Editing a minibinder against a DUF4258 domain-containing protein

The binder covers a face of a DUF4258 domain-containing protein built from beta strands with helices on either side, where hydrophobic and hydroxyl-bearing side chains lie among arginines and lysines. The binder is a helical protein of 93 residues. All structures and binding effects here are computed, so however plausible they seem, none has been measured.

Target sequence: MRIQFSRHAEFQMKLRDVSKEIVRTVVRKSEKTTHRDDRTIVAQKKVRWHARDVLCRVIYKKIDKNTIRIITTYITTKIDKYSL

Starting binder: NSGLSIKEQLKVLAAPMREIAKQVDPTSRSLANEILDPVEDADDKTSDDEADGYALAALGVLIYAKPGDPAVARVKDGLLEVHALIQEKKRQQ

The predicted pose of the binder on its target:
């Protein structure tokens, strides 16, 4: 599977110090994946970020059967909100 | 907005962002709704790092909005102000 990053995603990730490797890990080893429509998917995983345990949520679109594009991501400490 | 905290400034943007989200195509609405949820849920327990991330993520929704709409411009300016205030606060620490 090929993972592309939108220009916006790259921009915000650099500003937030969120590595591409963290985002790739969240997508590949997602603990909960939610399909919002045909092409919009939310992956999430607990990760270490700045020496803290946080939830990284990644919002991406399917481009084709083998390609996804990361649209945006954010970090939250409200892990229980997004459980289950 | 000198009387509002940074997080309050972010939270008040959620309602106009929901109105903008209604104007975008259906696939962008799902994206907007996912990004708006943490903005609406921000509170005094939300860290500056989280709020900054929410503001920057929310700017991505505006890529799909109608250019030239004054409501879009106001929301964009508000999100950039939240980001700027958080960066200034970090610089002072």
């Amino acid at each position: 599977m090929r993972i592309q990053f939108s220009r916006h995603a790259e921009f915000q990730m650099k500003l937030r110090d969120v590595s591409k490797e963290i985002v790739r890990t969240v997508v590949r080893k997602s603990e909960k994946t939610t399909h919002r429509d045909d092409r919009t998917i939310v992956a999430q995983k607990k990760v270490r970020w700045h020496a803290r345990d946080v939830l990284c949520r990644v919002i991406y679109k399917k481009i084709d059967k083998n390609t996804i594009r990361i649209i945006t991501t954010y970090i939250t400490t409200k892990i229980d909100k997004y459980s289950l | 907005n000198s009387g509002l905290s940074i997080k309050e400034q972010l939270k008040v943007l959620a309602a106009p962002m929901r109105e903008i989200a209604k104007q975008v195509d259906p696939t962008s609405r799902s994206l907007a709704n996912e990004i708006l949820d943490p903005v609406e849920d921000a509170d005094d327990k939300t860290s500056d790092d989280e709020a900054d991330g929410y503001a920057l993520a929310a700017l991505g929704v505006l890529i799909y909005a109608k250019p030239g709409d004054p409501a879009v411009a106001r929301v964009k300016d508000g999100l950039l102000e939240v980001h700027a205030l958080i960066q200034e606060k970090k610089r002072q620490q």

Each candidate makes one edit to the best design so far and is compared with it.

Q: Binder L31, in helix 2, rests on target I59 and I71. Does L31Y leave predicted binding unchanged?

A: No, predicted binding goes down, and leucine stays. The tyrosine keeps those contacts and reaches target T40 and K61, but binder T27 loses its backbone hydrogen bond to K61. The larger ring may fit this hydrophobic patch less well, despite touching more of the target.

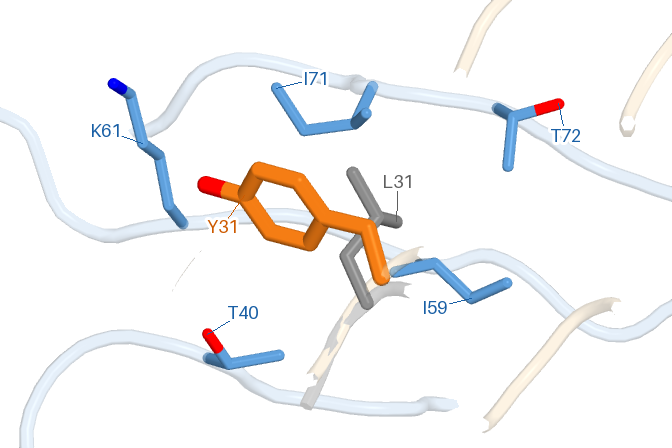
L31Y near target T40, I59, K61 and I71, with the old side chain gray, the new one orange and target residues blue. Here and below, any dashes link polar atoms that lie close in one sampled model; a bond that most other predictions lack is treated as absent in the text.

Q: Binder R18, in helix 1, has no steady contact with the target. Does R18K rate as helping, hurting or neutral?

A: It helps in the prediction and is carried forward. The lysine is also out of contact. Elsewhere, binder L31 gains packing on target T40 and K61, and binder Y54 on target T76, while binder E50 and L56 lose hydrogen bonds. Any benefit is presumably indirect.

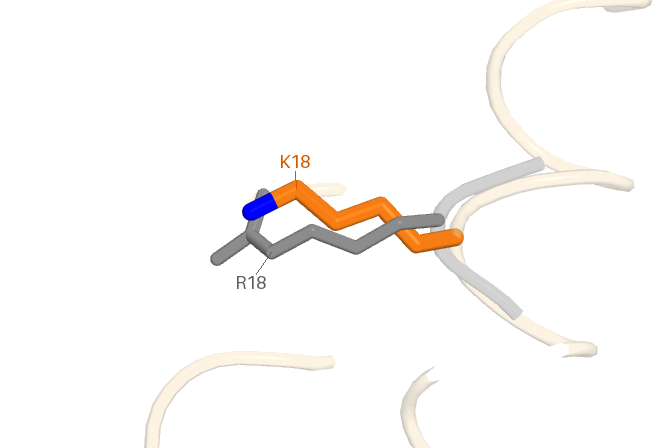
R18K, with no target residue close enough to be drawn.

Q: Binder P38, in helix 2, lies against target Y74. Is P38D harmful or helpful to the modelled complex?

A: Very harmful in this design, so proline stays. The candidate cannot be placed on the target with confidence. Losing proline's contact with the aromatic ring may matter here, but without a reliable structure the cause is open.

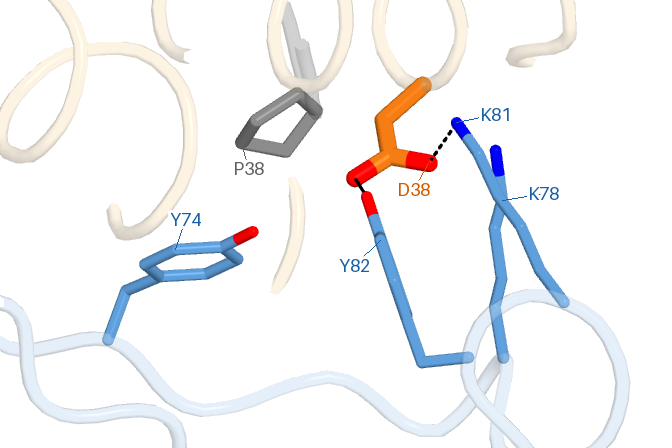
P38D near target Y74, K78, K81 and Y82.

Q: Binder E34, in helix 2, forms salt bridges with target R36 and R57 and packs against R36 and V42. Does E34Q weaken or strengthen predicted binding?

A: It weakens it greatly and is dropped. Glutamine still touches V42 and hydrogen-bonds to R57, but the salt bridges and the contact with R36 disappear. Since the side chains are nearly the same shape, the negative charge is probably what these arginines need.

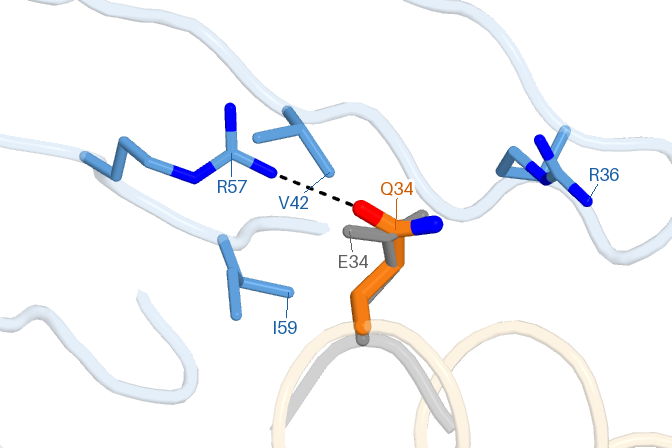
E34Q near target R36, V42, R57 and I59.

Q: Binder D37, in helix 2, makes a salt bridge with target K81 and a hydrogen bond to target Y82. Does D37E leave predicted binding unchanged?

A: No, predicted binding falls, and aspartate stays. Glutamate keeps the salt bridge and leans on K81 and Y82, but the hydrogen bond to Y82 is gone, as is binder Y54's packing on target T76. The extra carbon likely carries the carboxylate past its best position.

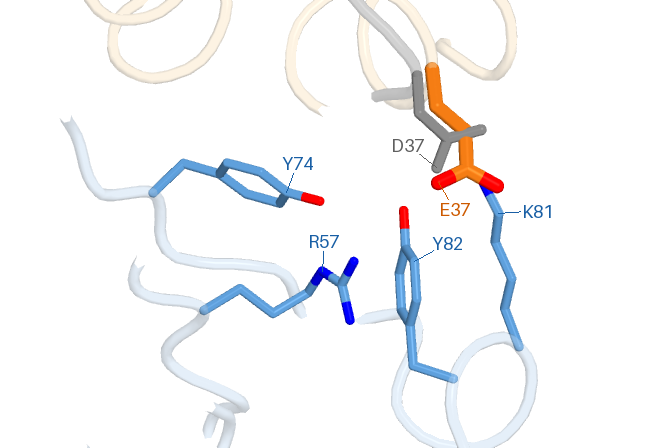
D37E near target R57, Y74, K81 and Y82.

Q: Binder D49, in helix 3, forms salt bridges with target R16 and R52, touches W49, and hydrogen-bonds to R16 through its backbone. How does D49P rate: helps, hurts or neutral?

A: It hurts badly in the prediction and is discarded. No dependable binding arrangement emerges. Proline removes the charge facing the arginines and also constrains the backbone, and either change could be responsible.

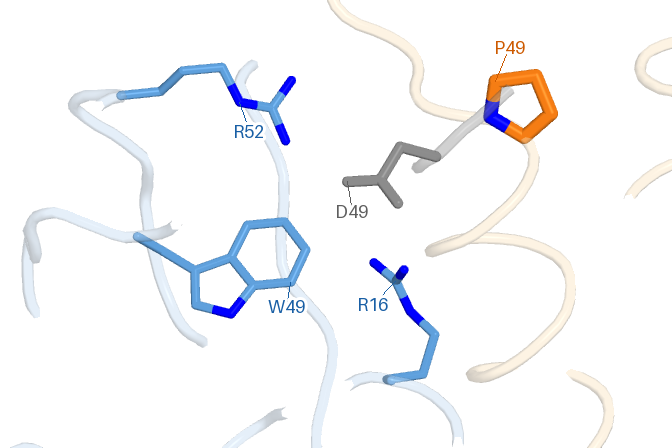
D49P, laid onto the earlier design's pose, near target R16, W49 and R52.

Q: Binder E50, in helix 3, touches target T76 and T77 and hydrogen-bonds to the side chain and backbone of T77. Is E50H harmful or helpful to the modelled complex?

A: Severely harmful, so glutamate stays. The binder's placement becomes uncertain. A carboxylate can accept hydrogen bonds from a hydroxyl and a backbone amide together, which histidine's shorter, mostly neutral side chain probably cannot reproduce.

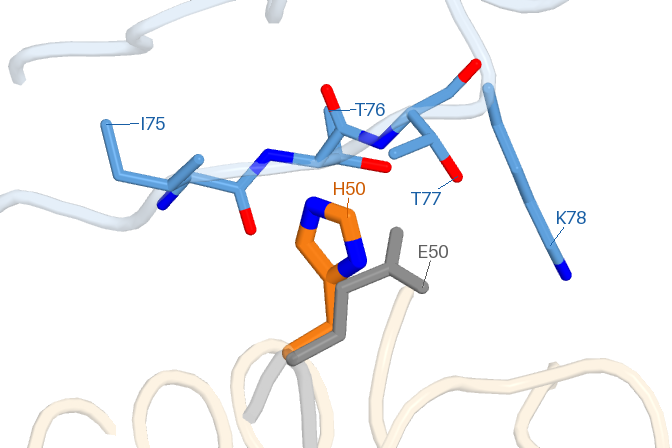
E50H, laid onto the earlier design's pose, near target I75, T76, T77 and K78.

Q: Binder Y54, in helix 3, packs against target Y74 and T76 and hydrogen-bonds to T76. Does Y54E weaken or strengthen predicted binding?

A: It weakens it sharply and is not kept. The candidate has no reliable position on the target. Tyrosine offers a broad ring for packing and a hydroxyl for bonding, whereas glutamate would likely put a charge where the ring fits.

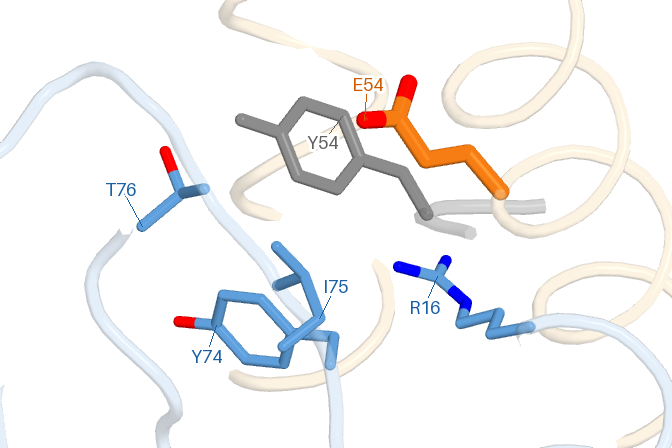
Y54E near target R16, Y74, I75 and T76.

Q: Binder A57, in helix 3, only grazes target H8, Q12, T72, T73 and Y74. Does A57T leave predicted binding unchanged?

A: No, predicted binding drops steeply, and alanine stays. Threonine packs on T72 and hydrogen-bonds to the backbone of T73, but binder L31 loses its packing on target T40, and binder Y54 its packing on target T76. A branched side chain in this tight space may wedge the helix away.

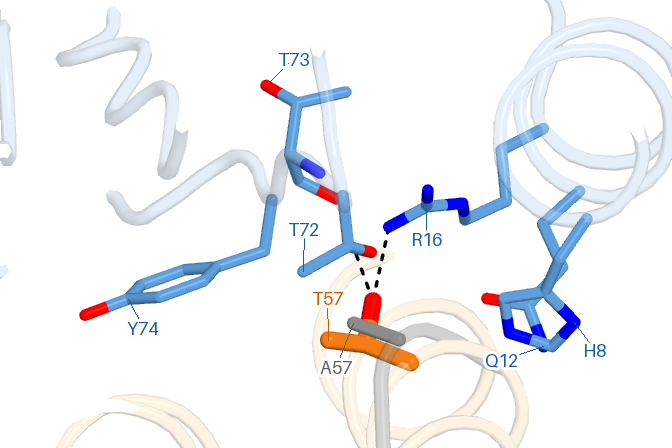
A57T near target H8, Q12, T72, T73 and Y74.

Q: Binder M17, in helix 1, makes no lasting contact with the target. Would you rate M17Q as helping, hurting or neutral?

A: It is predicted to help, and it joins R18K in the best design so far. Glutamine does not reach the target either. However, binder I35 now packs on target I59, and binder A57 packs on target Y74 and forms a backbone hydrogen bond to T72. Binder D43 loses a salt bridge to target K78, and binder E50 its packing on target T76. The helices may settle differently, though the contacts do not show why.

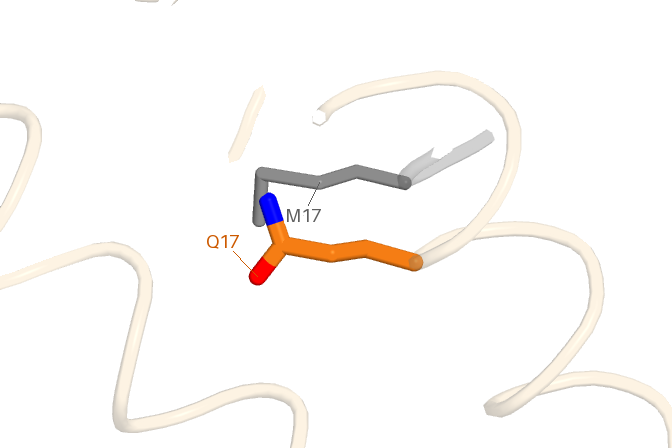
M17Q, with no target residue near enough to be drawn.

Q: Binder E50 still touches target T77 and hydrogen-bonds to its side chain and backbone. Is E50K harmful or helpful to the modelled complex?

A: Very harmful, and the edit is dropped. As with histidine, no trustworthy complex results. Lysine cannot accept hydrogen bonds and brings positive charge near target K78. Together, these substitutions suggest that the site needs a well-placed acceptor.

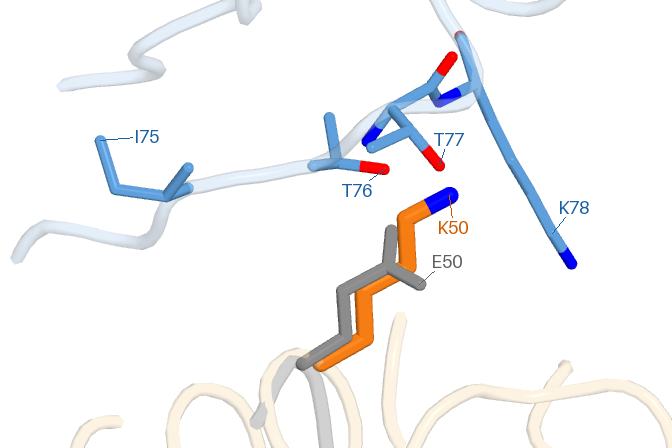
E50K, laid onto the earlier design's pose, near target I75, T76, T77 and K78.

Q: Binder L31 now rests on target T40 and I71. Does L31I weaken or strengthen predicted binding?

A: It weakens it, so leucine remains. Isoleucine keeps those contacts and adds target K61. Other contacts shuffle, with binder I35 leaving target I59 and binder A57 losing its hold on target T72 and Y74. Given the tyrosine result, leucine's particular shape seems to matter beyond being hydrophobic.

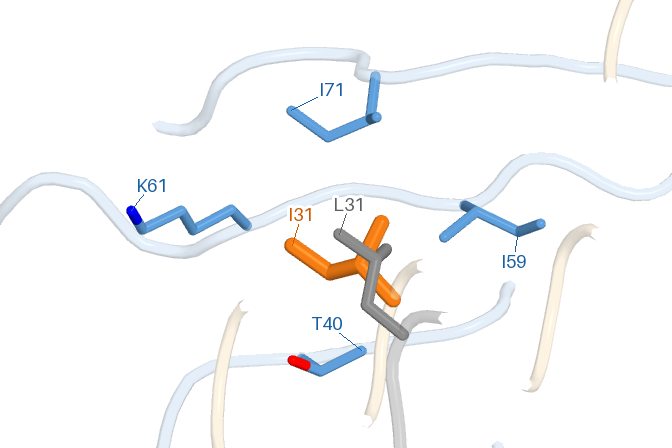
L31I near target T40, I59, K61 and I71.

Q: With M17Q in place, binder Y54 still packs on target Y74 and T76 and hydrogen-bonds to T76. Does Y54E leave predicted binding unchanged this time?

A: No, predicted binding again falls a long way, and tyrosine stays. The binder once more lacks a convincing placement. Seeing this in two designs strengthens the inference that the ring matters.

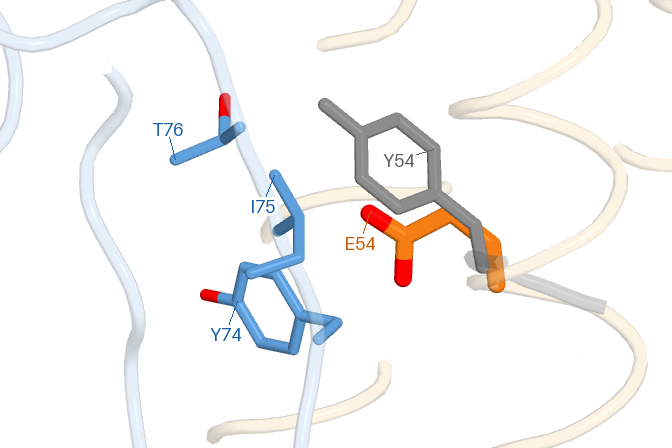
Y54E, laid onto the earlier design's pose, near target Y74, I75 and T76.

Q: Binder I63, in helix 3, packs against target H8. How does I63S rate: helps, hurts or neutral?

A: It hurts greatly in the prediction and is set aside. Serine makes no steady contact, and binder A57 loses its contacts with target T72 and Y74. New backbone hydrogen bonds from helix 2 do not compensate. A small polar side chain probably leaves the histidine ring uncovered.

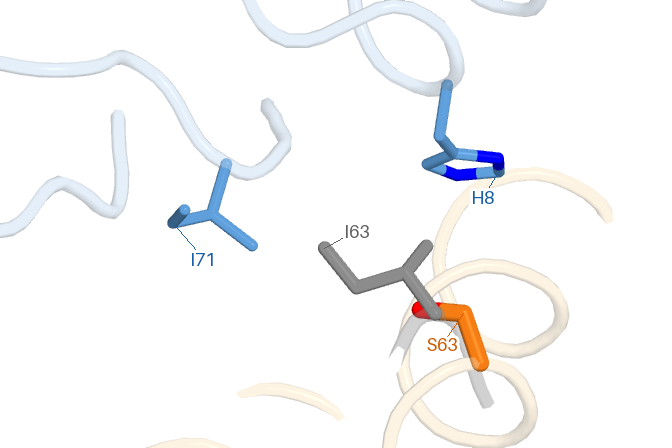
I63S near target H8 and I71.

Q: Binder T27, in helix 2, just brushes target D37 and K61. Is T27E harmful or helpful to the modelled complex?

A: Strongly harmful, so threonine stays. Glutamate gains a salt bridge with K61 but sits close to the negatively charged target D37, and binder A57 loses its hydrogen bond to target T72. Repulsion plausibly outweighs the new attraction.

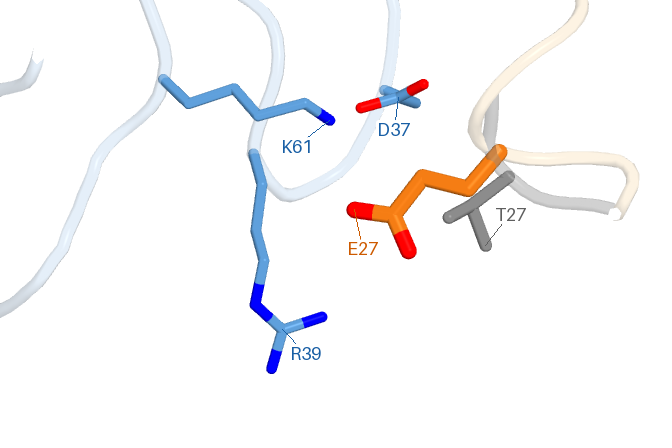
T27E near target D37, R39 and K61.

Q: Binder P38 packs on target Y74 in the best design so far, which carries R18K and M17Q. Does P38D weaken or strengthen predicted binding here?

A: It strengthens it and is carried forward. The binder shifts on the target, and the aspartate packs on target K78, forms salt bridges with K78 and K81, and hydrogen-bonds to Y82. Binder T27 gains contacts with target R36, D37 and T40, while binder L31 leaves target T40 and I71. The lysines likely reward the negative charge in this arrangement. The earlier P38D candidate lacked only M17Q, so the effect appears to depend on that edit, for reasons the contacts do not reveal.

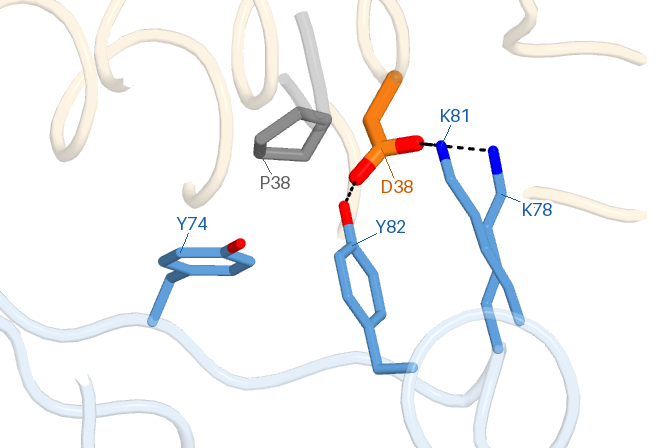
P38D near target Y74, K78, K81 and Y82.

Q: Binder G53, in helix 3, makes only glancing contact with target R16 and Y74. Does G53A leave predicted binding unchanged?

A: Yes, it is about the same, and glycine is retained. The added methyl packs on R16, which also gains packing from binder D49 and a salt bridge from binder D52. There seems to be room for alanine, but the extra contacts bring no clear advantage.

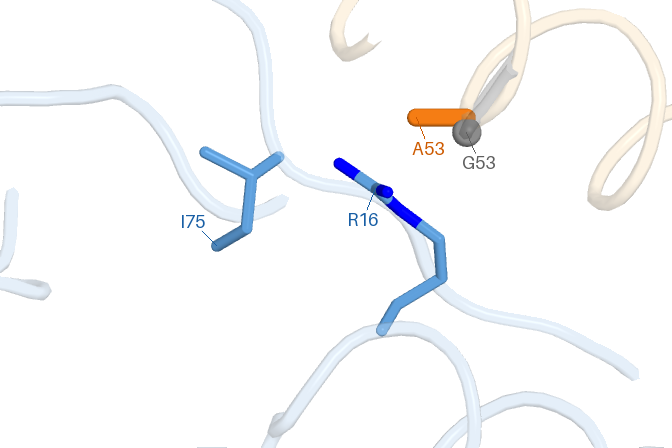
G53A near target R16 and I75.

The best design overall carries M17Q, R18K and P38D. It is predicted to bind far better than the starting design, and its interface is modelled with confidence.

Final binder: NSGLSIKEQLKVLAAPQKEIAKQVDPTSRSLANEILDDVEDADDKTSDDEADGYALAALGVLIYAKPGDPAVARVKDGLLEVHALIQEKKRQQ

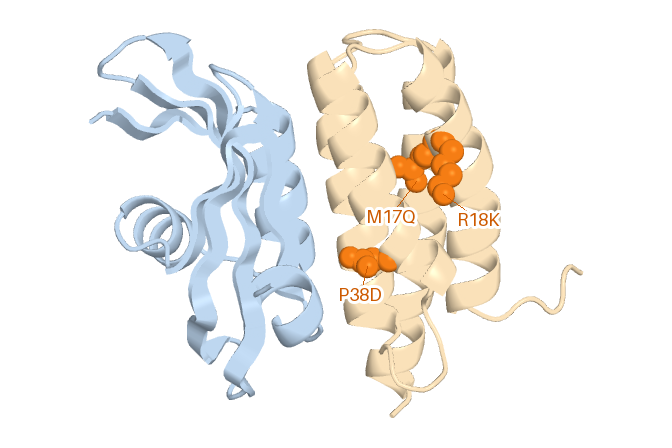
The whole final complex, with the target pale blue, the binder pale orange and side chains that differ from the start as orange spheres.

The predictions favor acidic residues facing this target's basic patches: binder E34 against target R36 and R57, and binder D38 against target K78 and K81, the latter only with M17Q present. Binder E50 supplies hydrogen-bond acceptors to target T77. Aspartate is preferred to proline at binder position 49, beside target R16, and to glutamate at binder position 37, as tested before the binder shifted.

For packing, they favor binder L31 near target I59, aromatic binder Y54 on target Y74 and T76, small binder A57 beside target T72, and hydrophobic binder I63 on target H8. Binder I35, Y64, L80 and H83 also pack on the target in the final model, but no candidate tests them. Away from the interface, binder Q17 and K18 are favored.

The predictions argue against removing the charge at binder position 34, histidine or lysine at 50, glutamate at 54, extra bulk at 57, a small polar residue at 63, and an acid at 27 beside target D37. On this surface, added contacts alone do not ensure better predicted binding, so each side chain should match its site in shape and charge.